Engineer: The target is a bacterial DUF2007 domain-containing protein: MKKVYSSPNFSLAALFKGILEENGIACIMKNEHIANLGGEVPTNECWPEVWVLNDEDFDKAVEIISKQKQDRFLPSWNCPKCGENIEGQFTECWNCGYERKL

The starting minibinder is: HPSSKEIKRLIREFVNELIEALQRGDYLRIVEIMRKMLRVLNKEVWKMAKREARRELKKRGISREDIKELMQMMQYRERLL

Co-folded model of the target and the binder:
């Protein structure tokens, strides 16, 4: 088994596990109980992890995941409608539905 | 080819399942529910499902952090369509 993803965000780890399975890649999640931390970011030793069961799937899994992470480092923005701070990878405000124009 | 009213009923049912899983912190279940939704809902209807989910979450007084998690999961999944 090889680790292909680790994140303090359990929901993103769950999403990537589902995407890999849709692509026929057998995988498991480790540290799945961390989701109950109520928004606190755990140390990286406790982060949710996604592992491929077959080592031969590693390169394909990493490629799929890296394609989805390319805009993670965009600057955050404040929603002009409700004032919430939104991470740069999202173009829609989670609180009010405002969609920014890029 | 389901009717507009049937689509709205399906959305309500899926949204209820999503909120129940969210309240348990069961994000793997949320991913499975979204997979089921994609088999019966198209991309245009997905936007309706997001609006209904946001409305219901706020109506039920769900925490700010949980609203953020579910709405961002749904937006992220939409990008993969």
């Amino acid at each position: 088994m090889k680790k292909v993803y680790s994140s303090p965000n359990f929901s993103l780890a769950a999403l990537f596990k589902g995407i890999l399975e849709e692509n026929g890649i057998a995988c498991i999640m480790k540290n799945e109980h961390i989701a109950n931390l109520g928004g606190e970011v755990p140390t990286n030793e406790c982060w949710p992890e996604v592992w491929v069961l077959n080592d031969e799937d590693f390169d394909k899994a990493v490629e799929i995941i890296s394609k989805q992470k390319q805009d993670r480092f965009l600057p955050s923005w404040n929603c002009p409608k409700c004032g919430e701070n939104i991470e740069g990878q999202f173009t829609e405000c989670w609180n009010c539905g405002y969609e920014r124009k890029l | 080819h389901p009717s507009s009213k049937e689509i709205k009923r399906l959305i309500r049912e899926f949204v209820n399942e999503l909120i129940e899983a969210l309240q348990r912190g069961d994000y793997l279940r949320i991913v499975e529910i979204m997979r089921k939704m994609l088999r019966v809902l198209n991309k245009e209807v997905w936007k309706m499902a997001k609006r209904e989910a946001r409305r219901e979450l706020k109506k039920r007084g769900i925490s700010r952090e949980d609203i953020k998690e579910l709405m961002q999961m749904m937006q992220y999944r939409e990008r993969l369509l």

Analyst: All structures and binding effects here are computed, not measured.

Engineer: The first trial puts G25S and R54I into the binder. What happens?

Analyst: Predicted affinity is essentially unchanged, so the starting design remains the parent. Position 25, in a loop, has little contact either way. R54, on helix 3, forms a salt bridge with target E92 and a hydrogen bond to the backbone of W94. Isoleucine loses both but rests against target N95 and C96, while binder K50 stays paired with E92, which may cushion the loss.

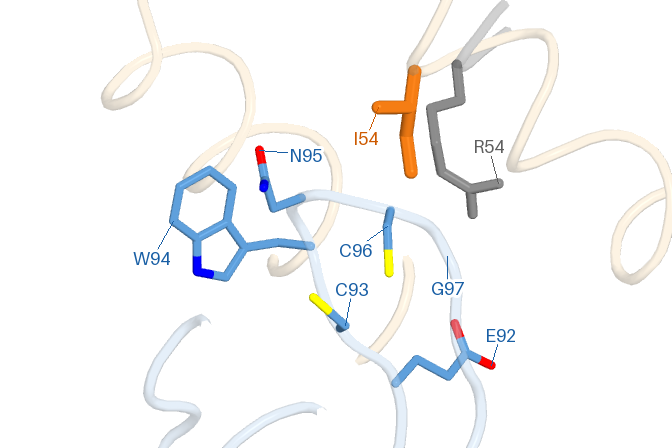
R54I near target E92, W94, N95 and C96, with the old side chain gray, the new one orange and target residues blue. These views use one predicted model apiece and draw its polar contacts as dashes; the text counts only contacts that most of the models share.

Engineer: What about V31A with R79I?

Analyst: Predicted binding is weaker. On helix 2, alanine still touches target A14 and L15, with less bulk than valine. On helix 4, isoleucine trades R79's hydrogen bond to the target's Q89 backbone for contact with F16 and Q68. Binder R54 and Q75 also lose hydrogen bonds to the target's backbone. Either mutation could be responsible.

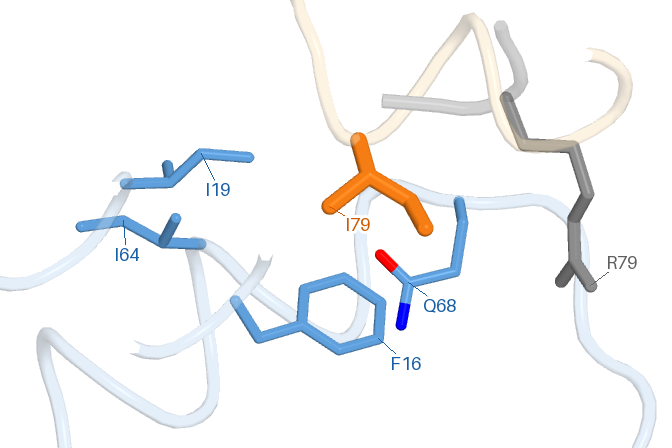
R79I near target F16, I19 and Q68, with the old binder laid onto the new pose.

Engineer: And L18M with Q72E?

Analyst: This pair ranks higher and becomes the parent. Position 18, on helix 1, has no lasting target contact. On helix 4, E72 keeps the glutamine's contact with target F90, loses W94 and sits near the like-charged E87. That looks unfavorable, but binder K68 gains a salt bridge to E87, which may compensate. Neither mutation can be credited alone.

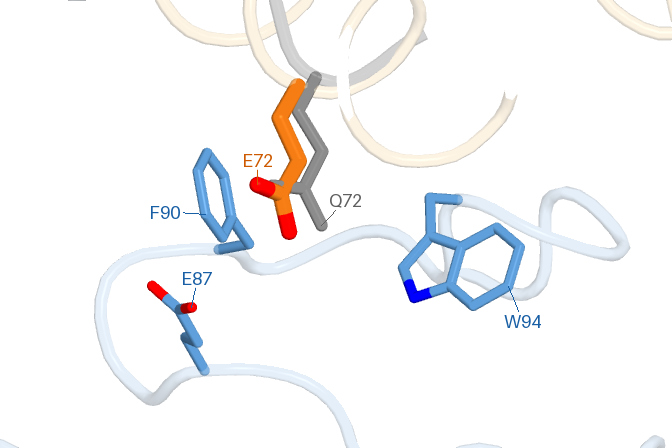
Q72E beside target E87, F90 and W94.

Engineer: How do K50D and R54F fare together?

Analyst: Predicted affinity decreases sharply. Both original side chains form salt bridges with target E92. The replacements lose these, D50 meeting target F90 and F54 meeting F90 and W94. The pose shifts, and binder K68 parts from target E87. Since the earlier R54I variant holds its rank, the likelier problem is removing both positive charges while adding a negative one, though phenylalanine's bulk may contribute.

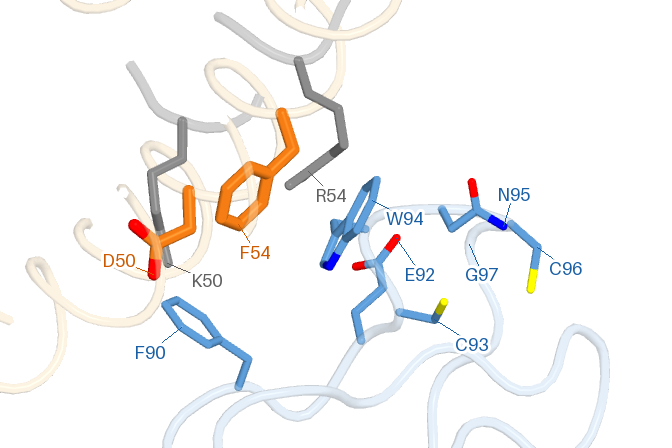
R54F and K50D with target F90, E92 and W94.

Engineer: What does L28F do?

Analyst: It ranks level with the parent. This helix 2 leucine lies against target A14, M29 and E32. Phenylalanine keeps A14 and M29 and exchanges E32 for F10, apparently one adequate hydrophobic fit for another.

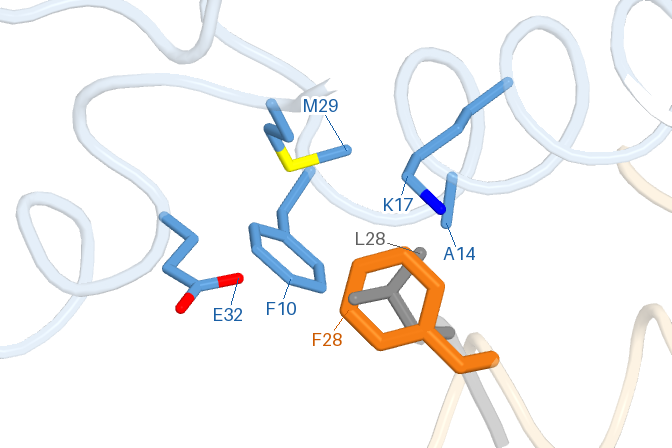
L28F among target F10, A14, M29 and E32.

Engineer: And Y76R, on helix 4?

Analyst: Predicted binding is about the same. Arginine touches target L12, L15 and F90 just as tyrosine does, so its long hydrocarbon stem can probably stand in for the ring.

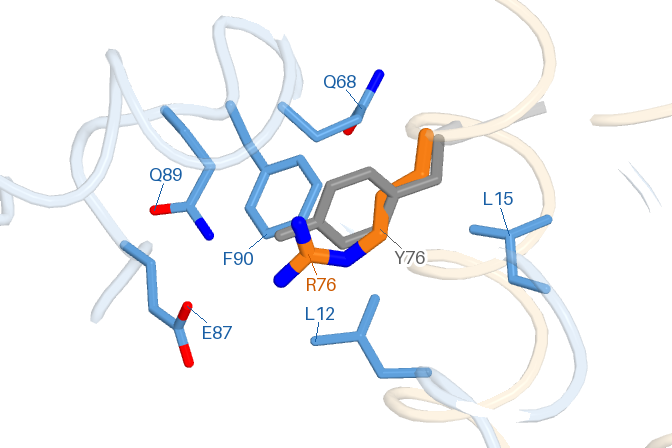
Y76R beside target L12, L15 and F90.

Engineer: What comes of Q75Y with R79H?

Analyst: The ranking hardly moves. Tyrosine keeps Q75's contacts with target F90 and E92, and hydrogen bonds to T91, though no longer to the E92 backbone. Histidine gives up R79's salt bridge with target D71 and its bond to the Q89 backbone. Those links may be dispensable, or tyrosine may offset their loss.

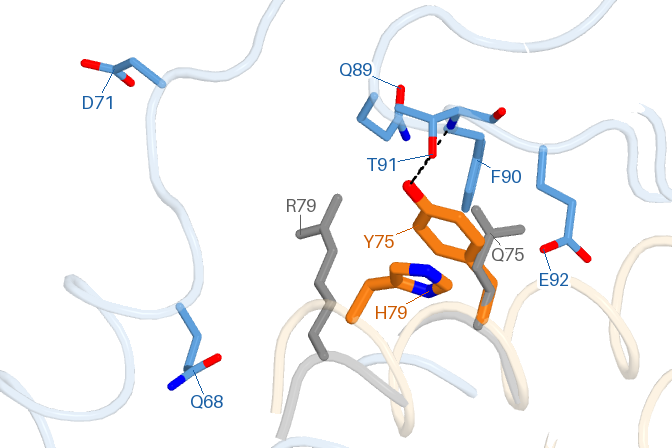
Q75Y and R79H near target D71, Q89, F90, T91 and E92.

Engineer: What about R77M?

Analyst: It outperforms the parent in silico and takes its place. This helix 4 arginine forms a salt bridge with target E22, whereas methionine lies against L15. Binder R35 also gains contact with target G18 and E21, and binder L28 with F10. Covering the exposed leucine with a flexible nonpolar side chain plausibly outweighs the lost charge pair.

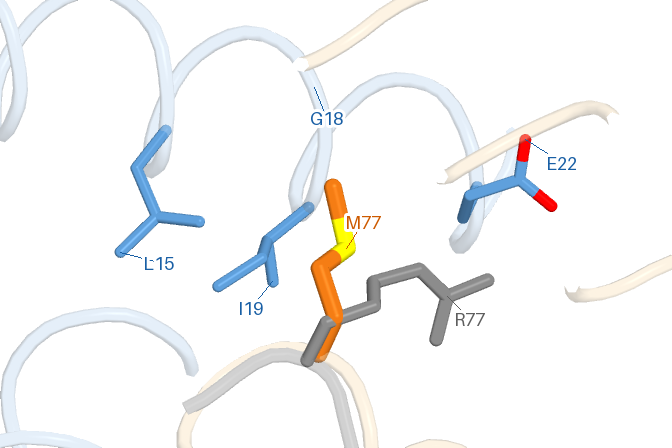
R77M near target L15, G18, I19 and E22.

Engineer: With M77 in place, how does R79K do?

Analyst: Predicted affinity holds steady. Arginine hydrogen bonds to the backbone at target Q68 and Q89, while lysine only grazes them. Those bonds seem to add little.

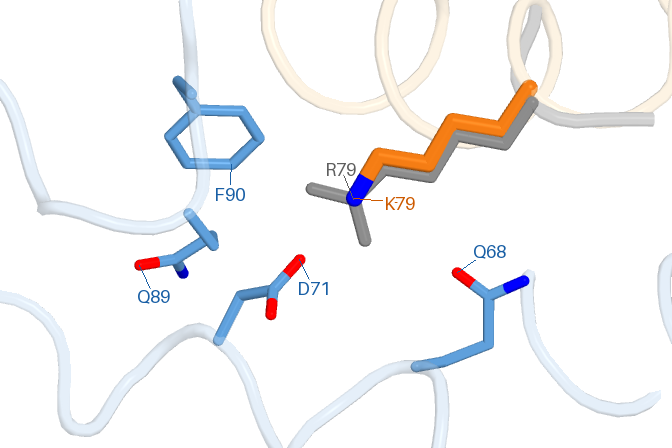
R79K near target Q68, D71 and Q89.

Engineer: And L28F on this parent?

Analyst: It ranks about the same. Both side chains touch target F10, A14 and M29, so the larger ring finds no new partner.

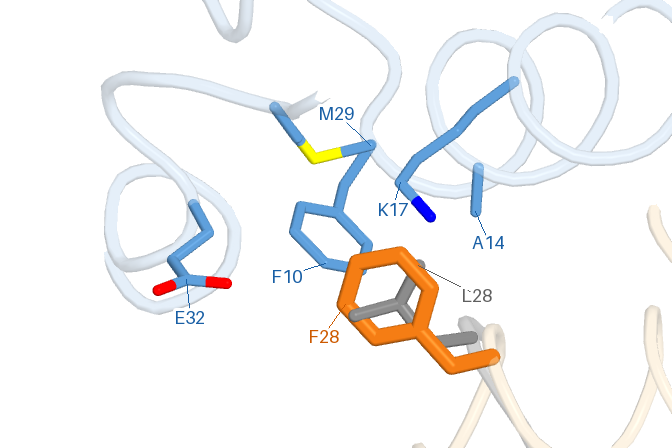
L28F against target F10, A14 and M29.

Engineer: What about Y76R on this parent?

Analyst: It is predicted to bind about equally well. Arginine preserves tyrosine's contacts with target L15 and F90 and its hydrogen bond to Q89. It adds contact with L12 and hydrogen bonding to the Q68 backbone, without evident benefit.

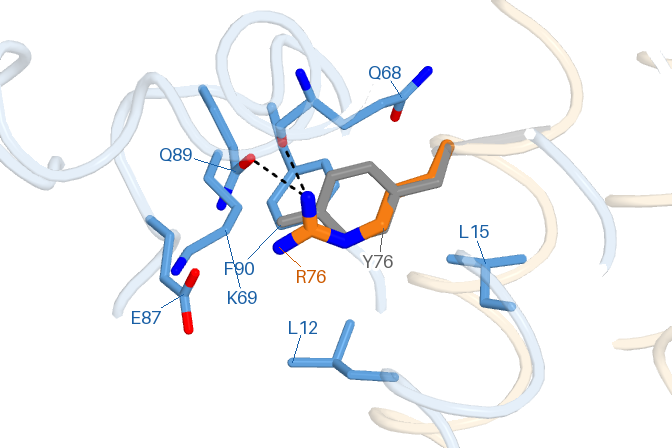
Y76R among target L12, L15, Q68, Q89 and F90.

Engineer: What happens with R54M and R64M?

Analyst: The design is predicted to bind far worse. R54 loses its salt bridge to target E92 and its contacts with N95 and C96, and R64, on helix 4, loses its bridge to E84. Both methionines touch target W94, but neither can pair with an acid. Given the earlier R54I result, the cause may be R64M or the combined loss of charge.

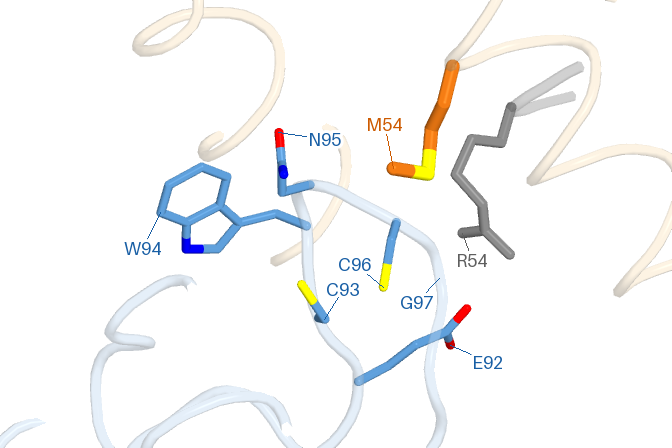
R54M near target E92, W94, N95 and C96.

Engineer: Suppose L28F and Y76R are combined?

Analyst: Together they rank alongside the parent. F28 retains target F10, A14 and M29, and R76 makes the same contacts as it does alone. Neither appears to help the other.

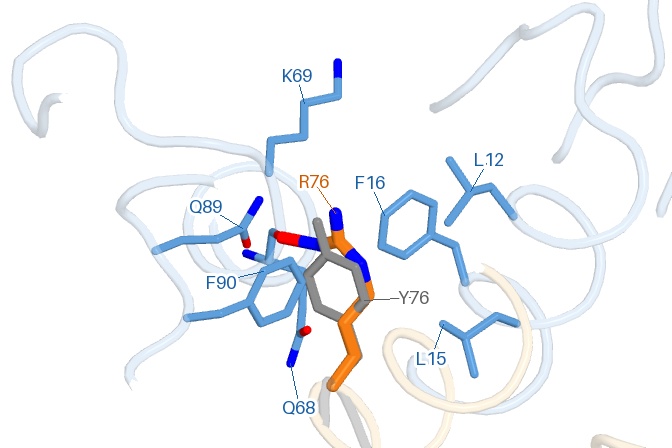
Y76R with target L12, L15, Q68, Q89 and F90.

Engineer: What does I7T do?

Analyst: Predicted binding stays level. Neither residue at this helix 1 position holds a contact with the target, which fits that result.

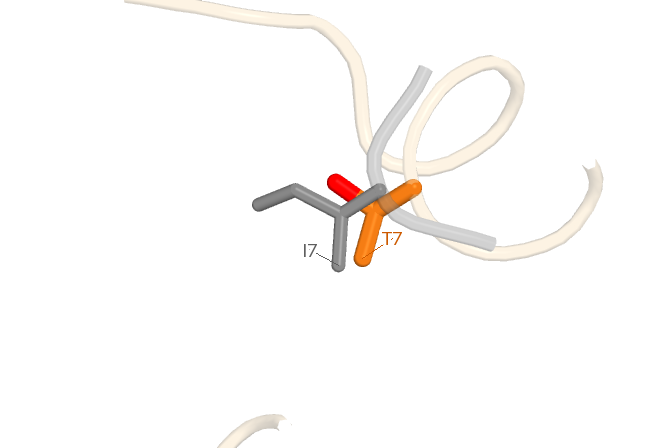
I7T, with no target residue close enough to be drawn.

Engineer: And K8E with Y76R?

Analyst: There is no real change in rank. The charge reversal on helix 1 lies outside the interface, and R76 again touches target L12, L15 and F90. Binder M77 loses contact with target L15 while V31 gains it, perhaps an even exchange.

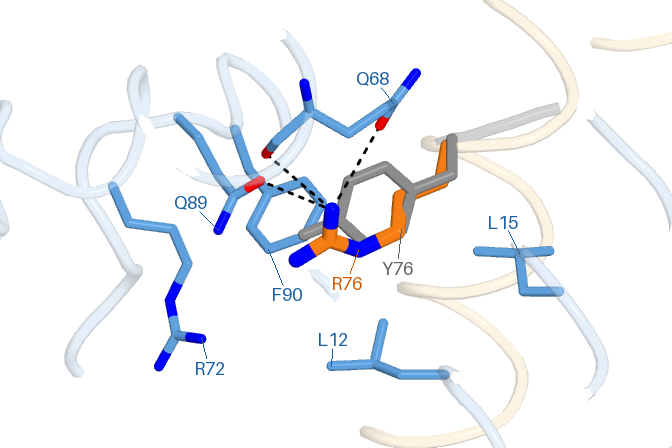
Y76R near target L12, L15, Q68 and F90.

Engineer: How about I7T with Y76R?

Analyst: The pair matches the parent in silico, as each mutation does separately. T7 stays clear of the target, and R76 keeps tyrosine's links to target L15, Q89 and F90.

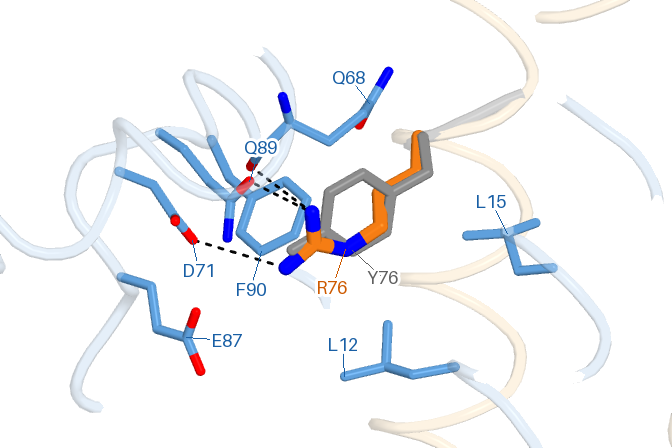
Y76R alongside target L12, L15, Q89 and F90.

Engineer: What is the effect of L28N?

Analyst: Predicted affinity is roughly unchanged, although the polar asparagine only brushes target F10, A14 and M29, where leucine sits snugly. With phenylalanine also tolerated, this patch seems to contribute little.

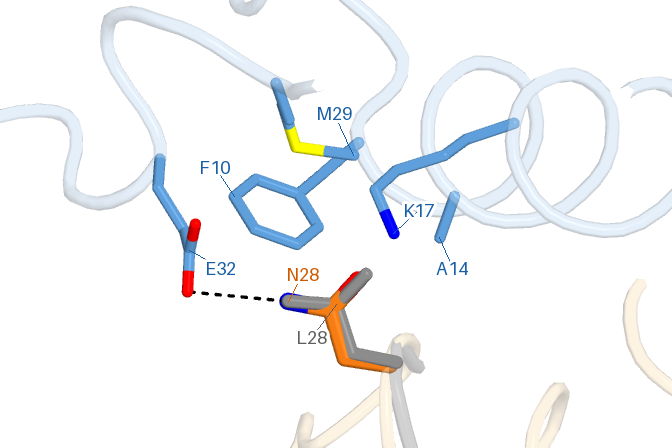
L28N near target F10, A14 and M29.

Engineer: And K58H, on helix 3?

Analyst: It ranks neither higher nor lower. Histidine makes less nonpolar contact with target N95 than lysine does but still hydrogen bonds to its side chain and backbone, which may be all this position needs.

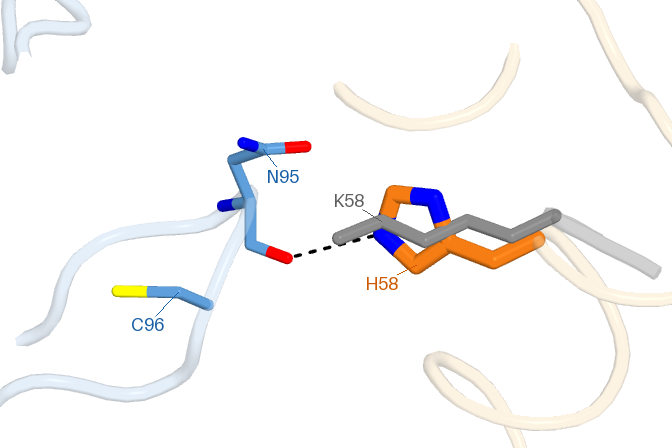
K58H beside target N95 and C96.

Engineer: Which design comes out best overall?

Analyst: The one carrying L18M, Q72E and R77M. It ranks far higher than the start, and its interface is predicted with confidence.

Its sequence is: HPSSKEIKRLIREFVNEMIEALQRGDYLRIVEIMRKMLRVLNKEVWKMAKREARRELKKRGISREDIKELMEMMQYMERLL

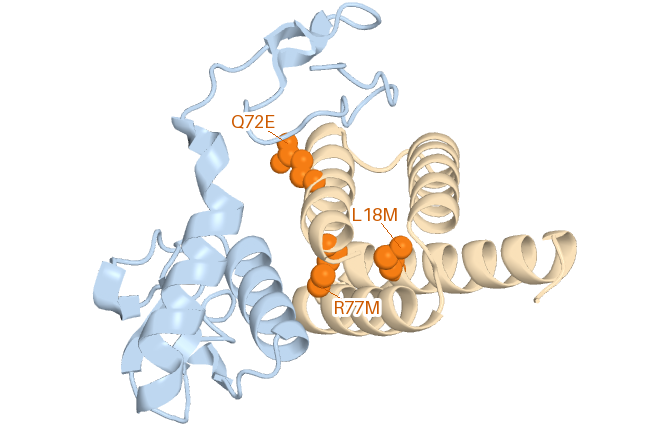
The final complex, with the target pale blue, the binder pale orange and side chains that differ from the start as orange spheres.

Engineer: So what does this target want from a binder?

Analyst: The predictions favor positive side chains facing its acids: binder K50 and R54 at target E92, R64 at E84, K68 at E87, and R35 and R39 around E21 and E22. They also favor covering its exposed hydrophobic residues. Binder R64, I67, K68 and M71 surround target W94, while E72, Q75 and Y76 meet F90. Binder Y27 and V31 cover target F10 and A14, and at position 77 a methionine touching L15 is preferred to an arginine pairing with E22. Several of these positions are never varied, so their roles rest on modelled contacts alone.

There is latitude elsewhere in the binder. Position 76 accepts tyrosine or arginine, 58 lysine or histidine, 79 arginine or lysine, and 28 nonpolar or polar side chains. The predictions argue against combining V31A with R79I, and most strongly against removing the positive charge at 54 together with that at 50 or 64.